The target was a putative acetyltransferase from Tetrasphaera, with this sequence: MVIRRATSRDLAPLLALRALMFTAMGASTEAVSANAWQANARRWLQVNLGNERVNITIAEVNGSAVACAIGEVVERPPSPGNPDGLVGMLGNVATFPEYRMTGLGQACVDAVMAWFREETAVTSVELFATAEGRRRYAAHGFADHPVAHLRVAIPRGDA

The starting design was an 87-residue minibinder: NEEDKTRSFLYKEEKEKDGEIKHIVMWAEVDLEKVSDEEYEKIKEYLKEKAKELFENLDNEEYDLDGAIKELIKELEEKGVKVYVVR

Folding the sequences together gives this model.
Amino acid sequence: MVIRRATSRDLAPLLALRALMFTAMGASTEAVSANAWQANARRWLQVNLGNERVNITIAEVNGSAVACAIGEVVERPPSPGNPDGLVGMLGNVATFPEYRMTGLGQACVDAVMAWFREETAVTSVELFATAEGRRRYAAHGFADHPVAHLRVAIPRGDA
Amino acid sequence: NEEDKTRSFLYKEEKEKDGEIKHIVMWAEVDLEKVSDEEYEKIKEYLKEKAKELFENLDNEEYDLDGAIKELIKELEEKGVKVYVVR
Repeated sequence: MVIRRATSRDLAPLLALRALMFTAMGASTEAVSANAWQANARRWLQVNLGNERVNITIAEVNGSAVACAIGEVVERPPSPGNPDGLVGMLGNVATFPEYRMTGLGQACVDAVMAWFREETAVTSVELFATAEGRRRYAAHGFADHPVAHLRVAIPRGDA
Repeated sequence: NEEDKTRSFLYKEEKEKDGEIKHIVMWAEVDLEKVSDEEYEKIKEYLKEKAKELFENLDNEEYDLDGAIKELIKELEEKGVKVYVVR
């Protein structure tokens, strides 16, 4: 088992891991298998393999990526509590079913969190967690933010 | 338990050609209440063959790849198998 930064040879399993994440959130087999979002996601992954503000970490078993996590450094307007305006975003945490309960997903998260702490200037890290995932993040000090998160859908005139 | 009632596997076809990596990743979740161990092995071999067919036609403009994937998903759903395809 190896925890390492992704390279272009990991694009296929990375895309599959991202797709798997959406199946866990209830997306249909047809929606997950649709080309349009997959092509855009592949391009995003390829572009960001060399992006210094993005950390794509995988767990490798027998030469194949089986778990991942992604960290991003995002620029926000500076504030008194965040004078540099840099925020870490943690996401894309997924593990293939055969490797669940082995700690590989957590190992990827741990590596990304170490990267945030040691190699970036962020002063906070944010994520969106499912209720089931909350325990994974508590060990890193994640807690509910006191300010509510609100969202609204913006329908696109697609058809 | 739900883990005892489902079984999954993943299959990948990948090849580098002209400096580009082409791939198909397919995985399936199989309902063990509907599918015996013998049927499971046959489904795995069938899906491996289908993944190879899809892979061989990735660049074939005359092949309806999206349609083939939709047909495969529908076919396997009737047998208690959820199939996901990534390209």

The site combined a largely nonpolar helical surface of the target, including A12, L15, A16 and L20, with a more polar stretch from T29 to R42 and a loop around F96. All the structures and binding outcomes here were computed, and none was measured.

At the start, the binder's first strand laid L10 against target F96, while its second placed H23 and V25 on target A12 and W27 on target L20. On its third strand, Y84 met target T23, T29 and V32, and V86 met target L15, A16 and Q38. Binder V85 and R87 supplied hydrogen bonds, and the binder's second helix brought K70 to target E30 and I73 to target T29. Each step began from the best design so far, which I'll call the parent sequence.

If the binder was edited by D66L, as in the first step, it was predicted to bind less strongly. Leucine, in the second helix, only grazed target N35, as the aspartate had. Binder K12 gained a hydrogen bond to target S64, but binder K70 lost its packing and salt bridge with target E30, which may have been the greater cost. The parent sequence stayed.

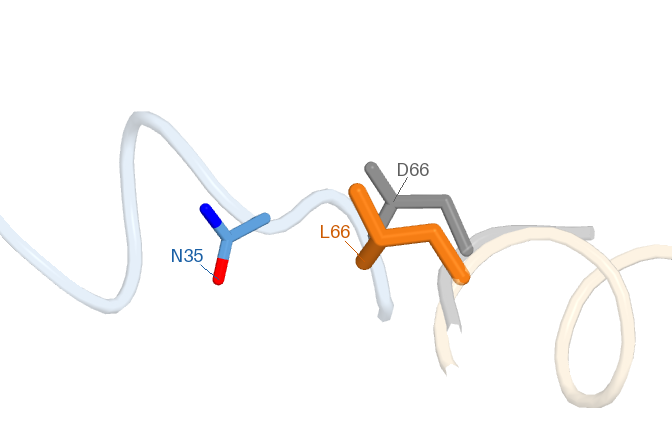
Binder substitution D66L is shown beside target N35, with the old side chain gray, the new one orange and the target blue. Here and below, any dashes link polar atoms that lie close in one sampled model; the text follows the consensus of the predictions, so the two can differ.

It was through K12W that the binder was modified next, and its predicted affinity held about steady. On the first strand, lysine had only brushed target A12, whereas tryptophan lay against target A12, P13 and S64. Binder S8 also settled on target P97, while binder K70 stopped packing on target E30. Broader contact brought no clear benefit, and the substitution was dropped.

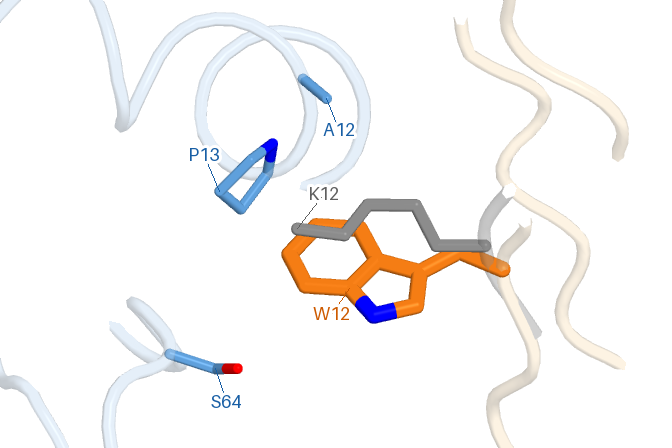
Binder K12W is shown with target A12, P13 and S64.

The computed outcome of E13Y, H23Y and I73K together was a greatly destabilized complex. Binder E13, on the first strand, had made no steady contact, while H23 had rested on target A12 and I73 on target T29. The variant could not be placed reliably on the target, so there were no new contacts to interpret, and no single substitution could be blamed. None was kept.

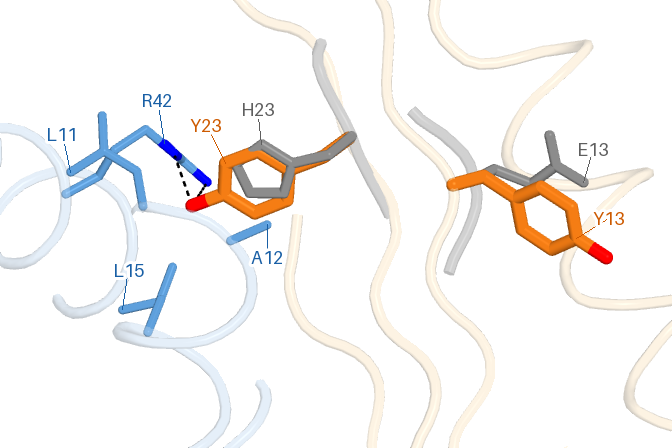
Binder H23Y and E13Y are shown with target L11, A12, L15 and R42.

D66I was annotated as affinity-reducing in the prediction. Unlike aspartate, isoleucine packed against target N35, and binder S8 gained contact with target P97. Yet binder K70 again lost both its packing and its salt bridge with target E30. Two nonpolar replacements, both discarded, had now done this, suggesting that D66 helped indirectly, perhaps by positioning the lysine one helical turn away.

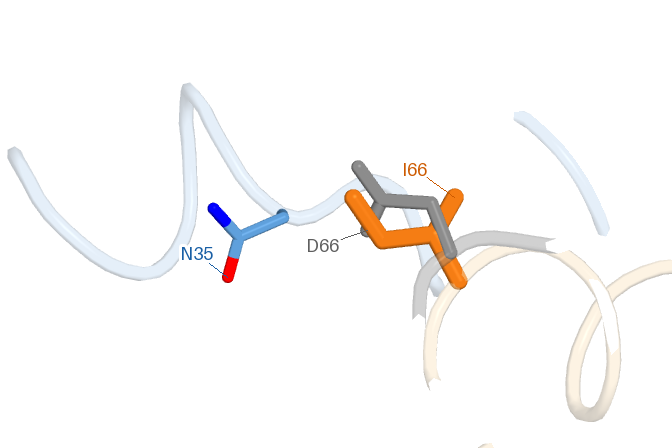
Binder D66I is shown beside target N35.

Provided I73R was present, the binder's hold was expected to loosen. Isoleucine had rested on target T29, and arginine reached both T29 and E30. A positive charge might seem well suited to that glutamate, but it formed no salt bridge, and binder K70 lost its own, along with its packing. The arginine may simply have displaced a better partner, and I73 stayed.

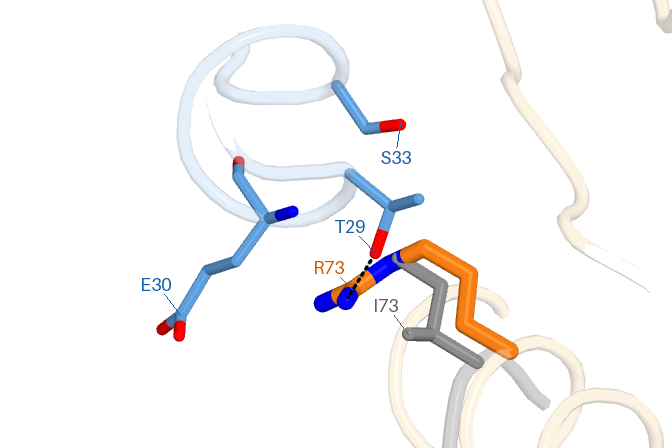
Binder I73R is shown with target T29, E30 and S33.

Versus the parent sequence, the variant with F9G, K82R and R87Y was predicted to be much the weaker binder, and was set aside. Binder F9 and K82 had only skimmed target E98 and T29, respectively. The terminal R87, however, had packed on target N35, hydrogen-bonded to the backbone of target S33, and used its own backbone to bond with target Q38 and R42. No dependable bound arrangement emerged. Losing the arginine could have mattered, as could putting a flexible glycine into a strand, but this step didn't separate them.

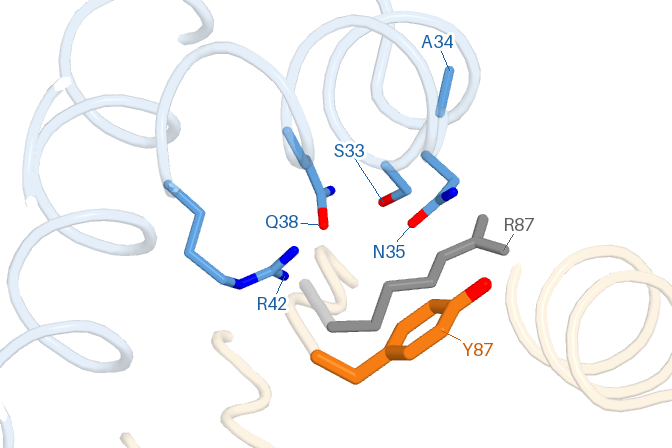
Binder R87Y is shown with target S33, A34, N35, Q38 and R42.

If the binder received V85L and R87K, it was modelled as binding less strongly. Leucine preserved the backbone hydrogen bonds from position 85 to target S33 and Q38. Lysine kept the backbone bond to target Q38 and hydrogen-bonded to target N35, but lacked arginine's packing there and its bonds to target S33 and R42. That thinner network was a plausible cause, although leucine's effect wasn't isolated. Neither substitution went forward.

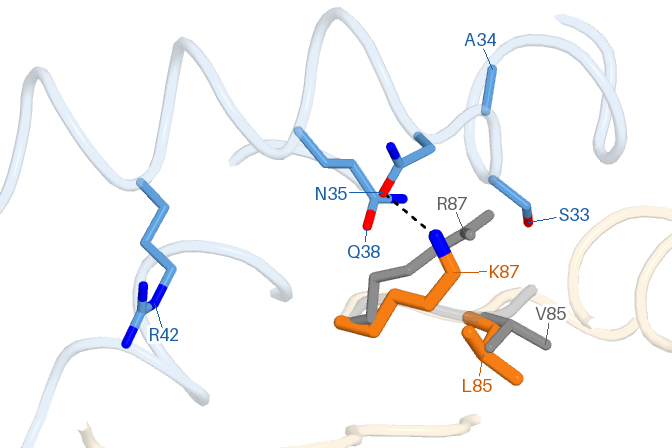
Binder R87K and V85L are shown with target S33, A34, N35, Q38 and R42.

The binder was then modified through S8R, and its computed affinity stayed about level. Serine, on the first strand, had lightly touched target P97 and E98. Arginine packed against the proline but made no salt bridge with the glutamate, and the parent sequence was retained.

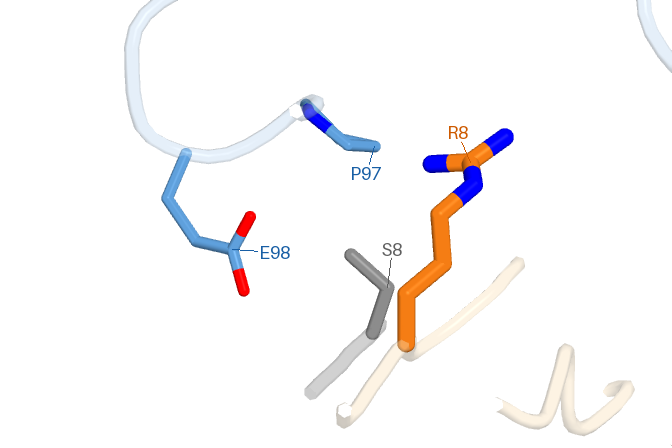
Binder S8R is shown with target P97 and E98.

The predicted outcome of I21E, V25A and Y84H was a less stable complex. Binder I21 had grazed target S8 and R9, V25 had sat on target A12, and Y84 had covered target T23, T29 and V32. The variant's position on the target was too uncertain to read contacts from. Shrinking two packing side chains may have removed useful nonpolar surface, though the added charge could also have contributed. All three were discarded.

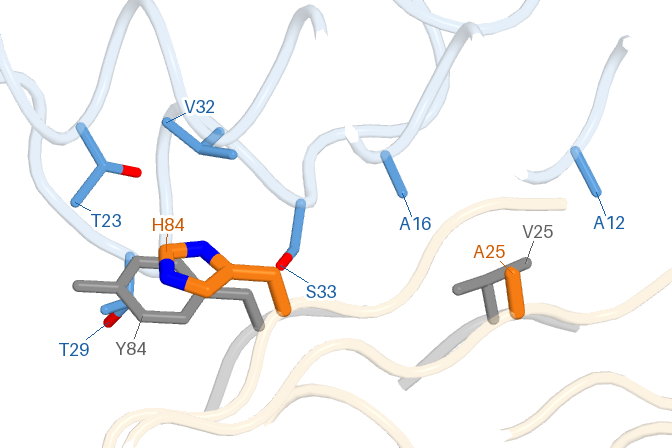
Binder Y84H and V25A are shown with target A12, A16, T23, T29, V32 and S33.

For H23F, the computed annotation was strongly affinity-enhancing. Histidine, on the second strand, had packed only on target A12, while phenylalanine reached target L11, A12, L15 and R42. A wholly nonpolar ring probably suited these leucines and the hydrocarbon part of the arginine better than polar histidine did. Tyrosine had appeared here in a variant that fared badly, but either its hydroxyl or its companion substitutions could have been responsible. H23F earned the credit alone and entered the parent sequence.

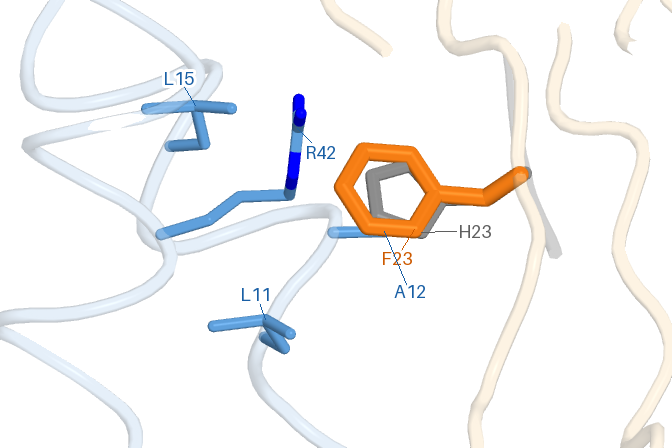
Binder H23F is shown with target L11, A12, L15 and R42.

Provided E3Q was added to this new parent sequence, the predicted hold remained much the same. Neither glutamate nor glutamine made steady target contact from this loop position. Elsewhere, binder S8 gained packing on target P97, and binder R87 lost a hydrogen bond to target N35. E3Q was left behind.

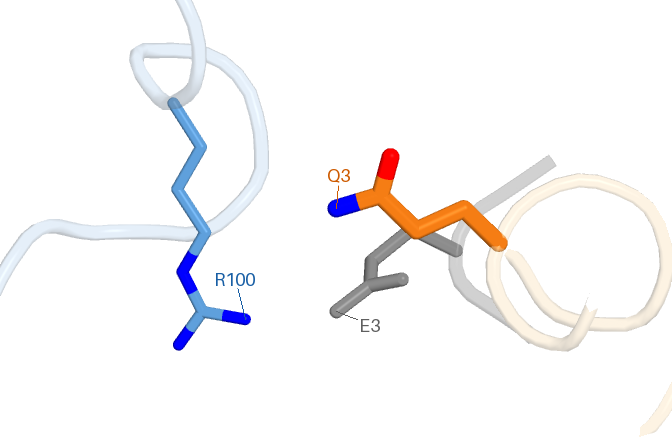
Binder E3Q is shown with target R100.

Against the parent sequence, the V86W variant was expected to be a far weaker binder. Valine had nestled against target L15, A16 and Q38, between two binder residues whose backbones bonded to the target. With tryptophan, no trustworthy placement was found. The large ring probably lacked room where the third strand approached so closely, and valine stayed.

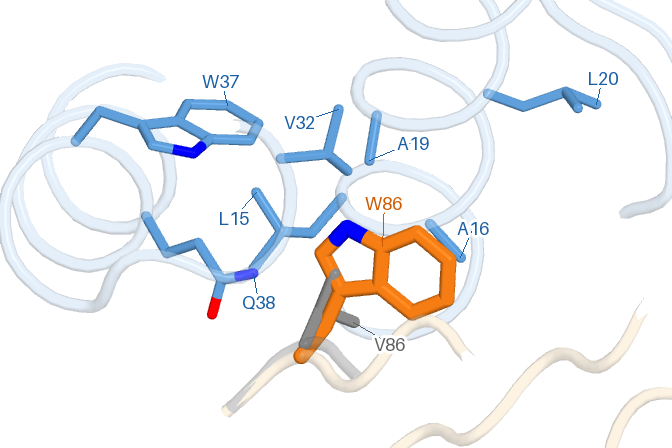
Binder V86W is shown with target L15, A16, A19, L20, V32, W37 and Q38.

If the second helix was edited by I69L and K70D, the binder was predicted to bind far less strongly. Position 69 brushed target S33 either way. Binder K70 by now only grazed target E30, and aspartate made no steady contact. Binder W27 gained packing on target A16 and A19, but binder E77 came close to the like-charged target E30. Binder V83 also lost its backbone hydrogen bond to target T29, and Y84 lost both its bond to the backbone of target A16 and its packing on target A19. Extra negative charge may have shifted the fit, though I69L could not be excluded. The pair was rejected.

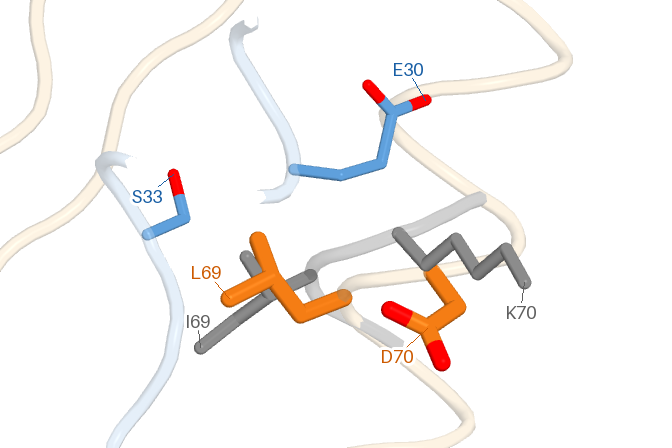
Binder I69L and K70D are shown with target E30 and S33.

It was through S8Q, I69L and I73S that the binder was next modified, and its modelled affinity fell sharply. Glutamine packed on target P97, which serine had only skimmed, and position 69 still brushed target S33. Position 73 traded light contact with target T29, E30 and S33 for a hydrogen bond to T29, and binder E77 bonded to that threonine too. But binder V83 and Y84 lost the same contacts as in the previous step. The shared I69L was therefore a suspect, although it was never tested alone. The parent sequence stood.

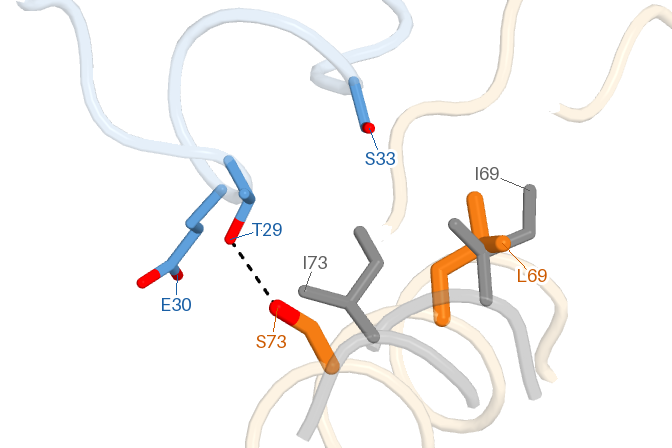
Binder I73S and I69L are shown with target T29, E30 and S33.

The predicted outcome of E3Y, L10R and K70Y was a more stable complex. Arginine preserved leucine's packing on target F96 and added a salt bridge to target E98, as suits a side chain with a nonpolar stem and a charged tip. Binder Y70 packed against target E30, which lysine had only grazed, and Y3 just reached target P97, where glutamate had had no steady partner. The salt bridge was an attractive explanation, but the gain belonged to the group, and all three joined the parent sequence.

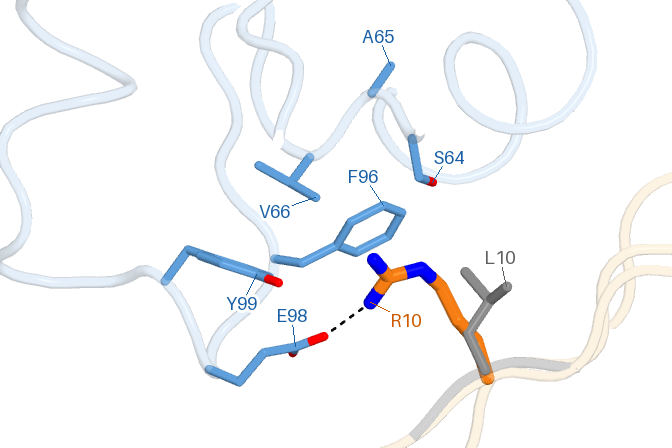
Binder L10R is shown with target S64, A65, V66, F96, E98 and Y99.

M26V with W27M was annotated, by prediction, as affinity-enhancing. On the second strand, position 26 made no steady target contact before or after. Binder W27 had packed on target L20 and F96, whereas methionine packed on target A16 and F96. Binder Y3 gained a hydrogen bond to target R100, and I21 settled against target R9. Meanwhile, binder V25 lost its packing on target A12, and V83 and Y84 lost their hydrogen bonds to target T29 and A16, so those bonds appeared dispensable. Flexible methionine may have eased the fit, or valine may have steadied the strand. Both were kept.

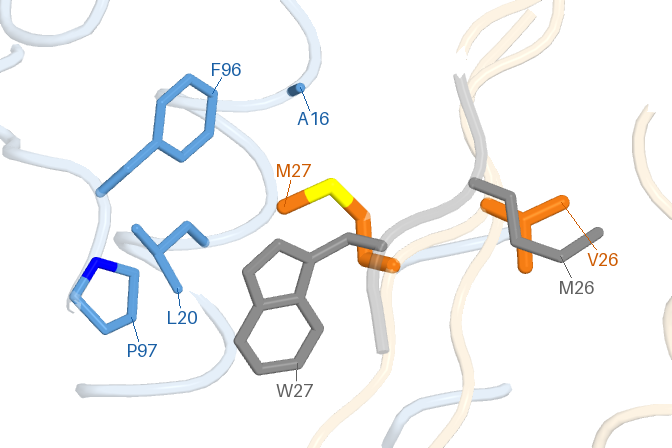
Binder W27M and M26V are shown with target A16, L20, F96 and P97.

The best design thus carried E3Y, L10R, H23F, M26V, W27M and K70Y, and was predicted, with a confidently modelled interface, to bind far more strongly than the start: NEYDKTRSFRYKEEKEKDGEIKFIVVMAEVDLEKVSDEEYEKIKEYLKEKAKELFENLDNEEYDLDGAIYELIKELEEKGVKVYVVR

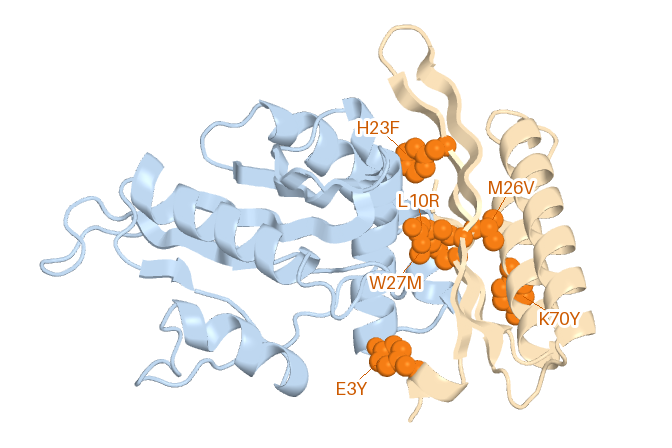
The whole final complex is shown with the target pale blue, the binder pale orange and the side chains that differ from the start as orange spheres.

So what did this target want? Most clearly, the predictions favored phenylalanine at binder position 23, against target L11, A12, L15 and R42. They also favored leaving the binder's third strand and terminus intact, with aromatic Y84 across target A19, L20, T23, T29 and V32, a compact valine at 86, and V85 and R87 hydrogen-bonding to target S33, Q38 and R42. On the evidence of grouped substitutions, they favored binder arginine at 10 for target F96 and E98, methionine at 27 beside valine at 26, and tyrosines at 3 and 70 for target R100 and E30.

The predictions went against tryptophan at binder position 86, leucine or isoleucine at 66, and arginine at 73. Less certainly, they went against other replacements of I73, replacing Y84 or R87, leucine at 69 and an acid at 70. Extra contact at binder positions 8 and 12 did little on its own for predicted binding.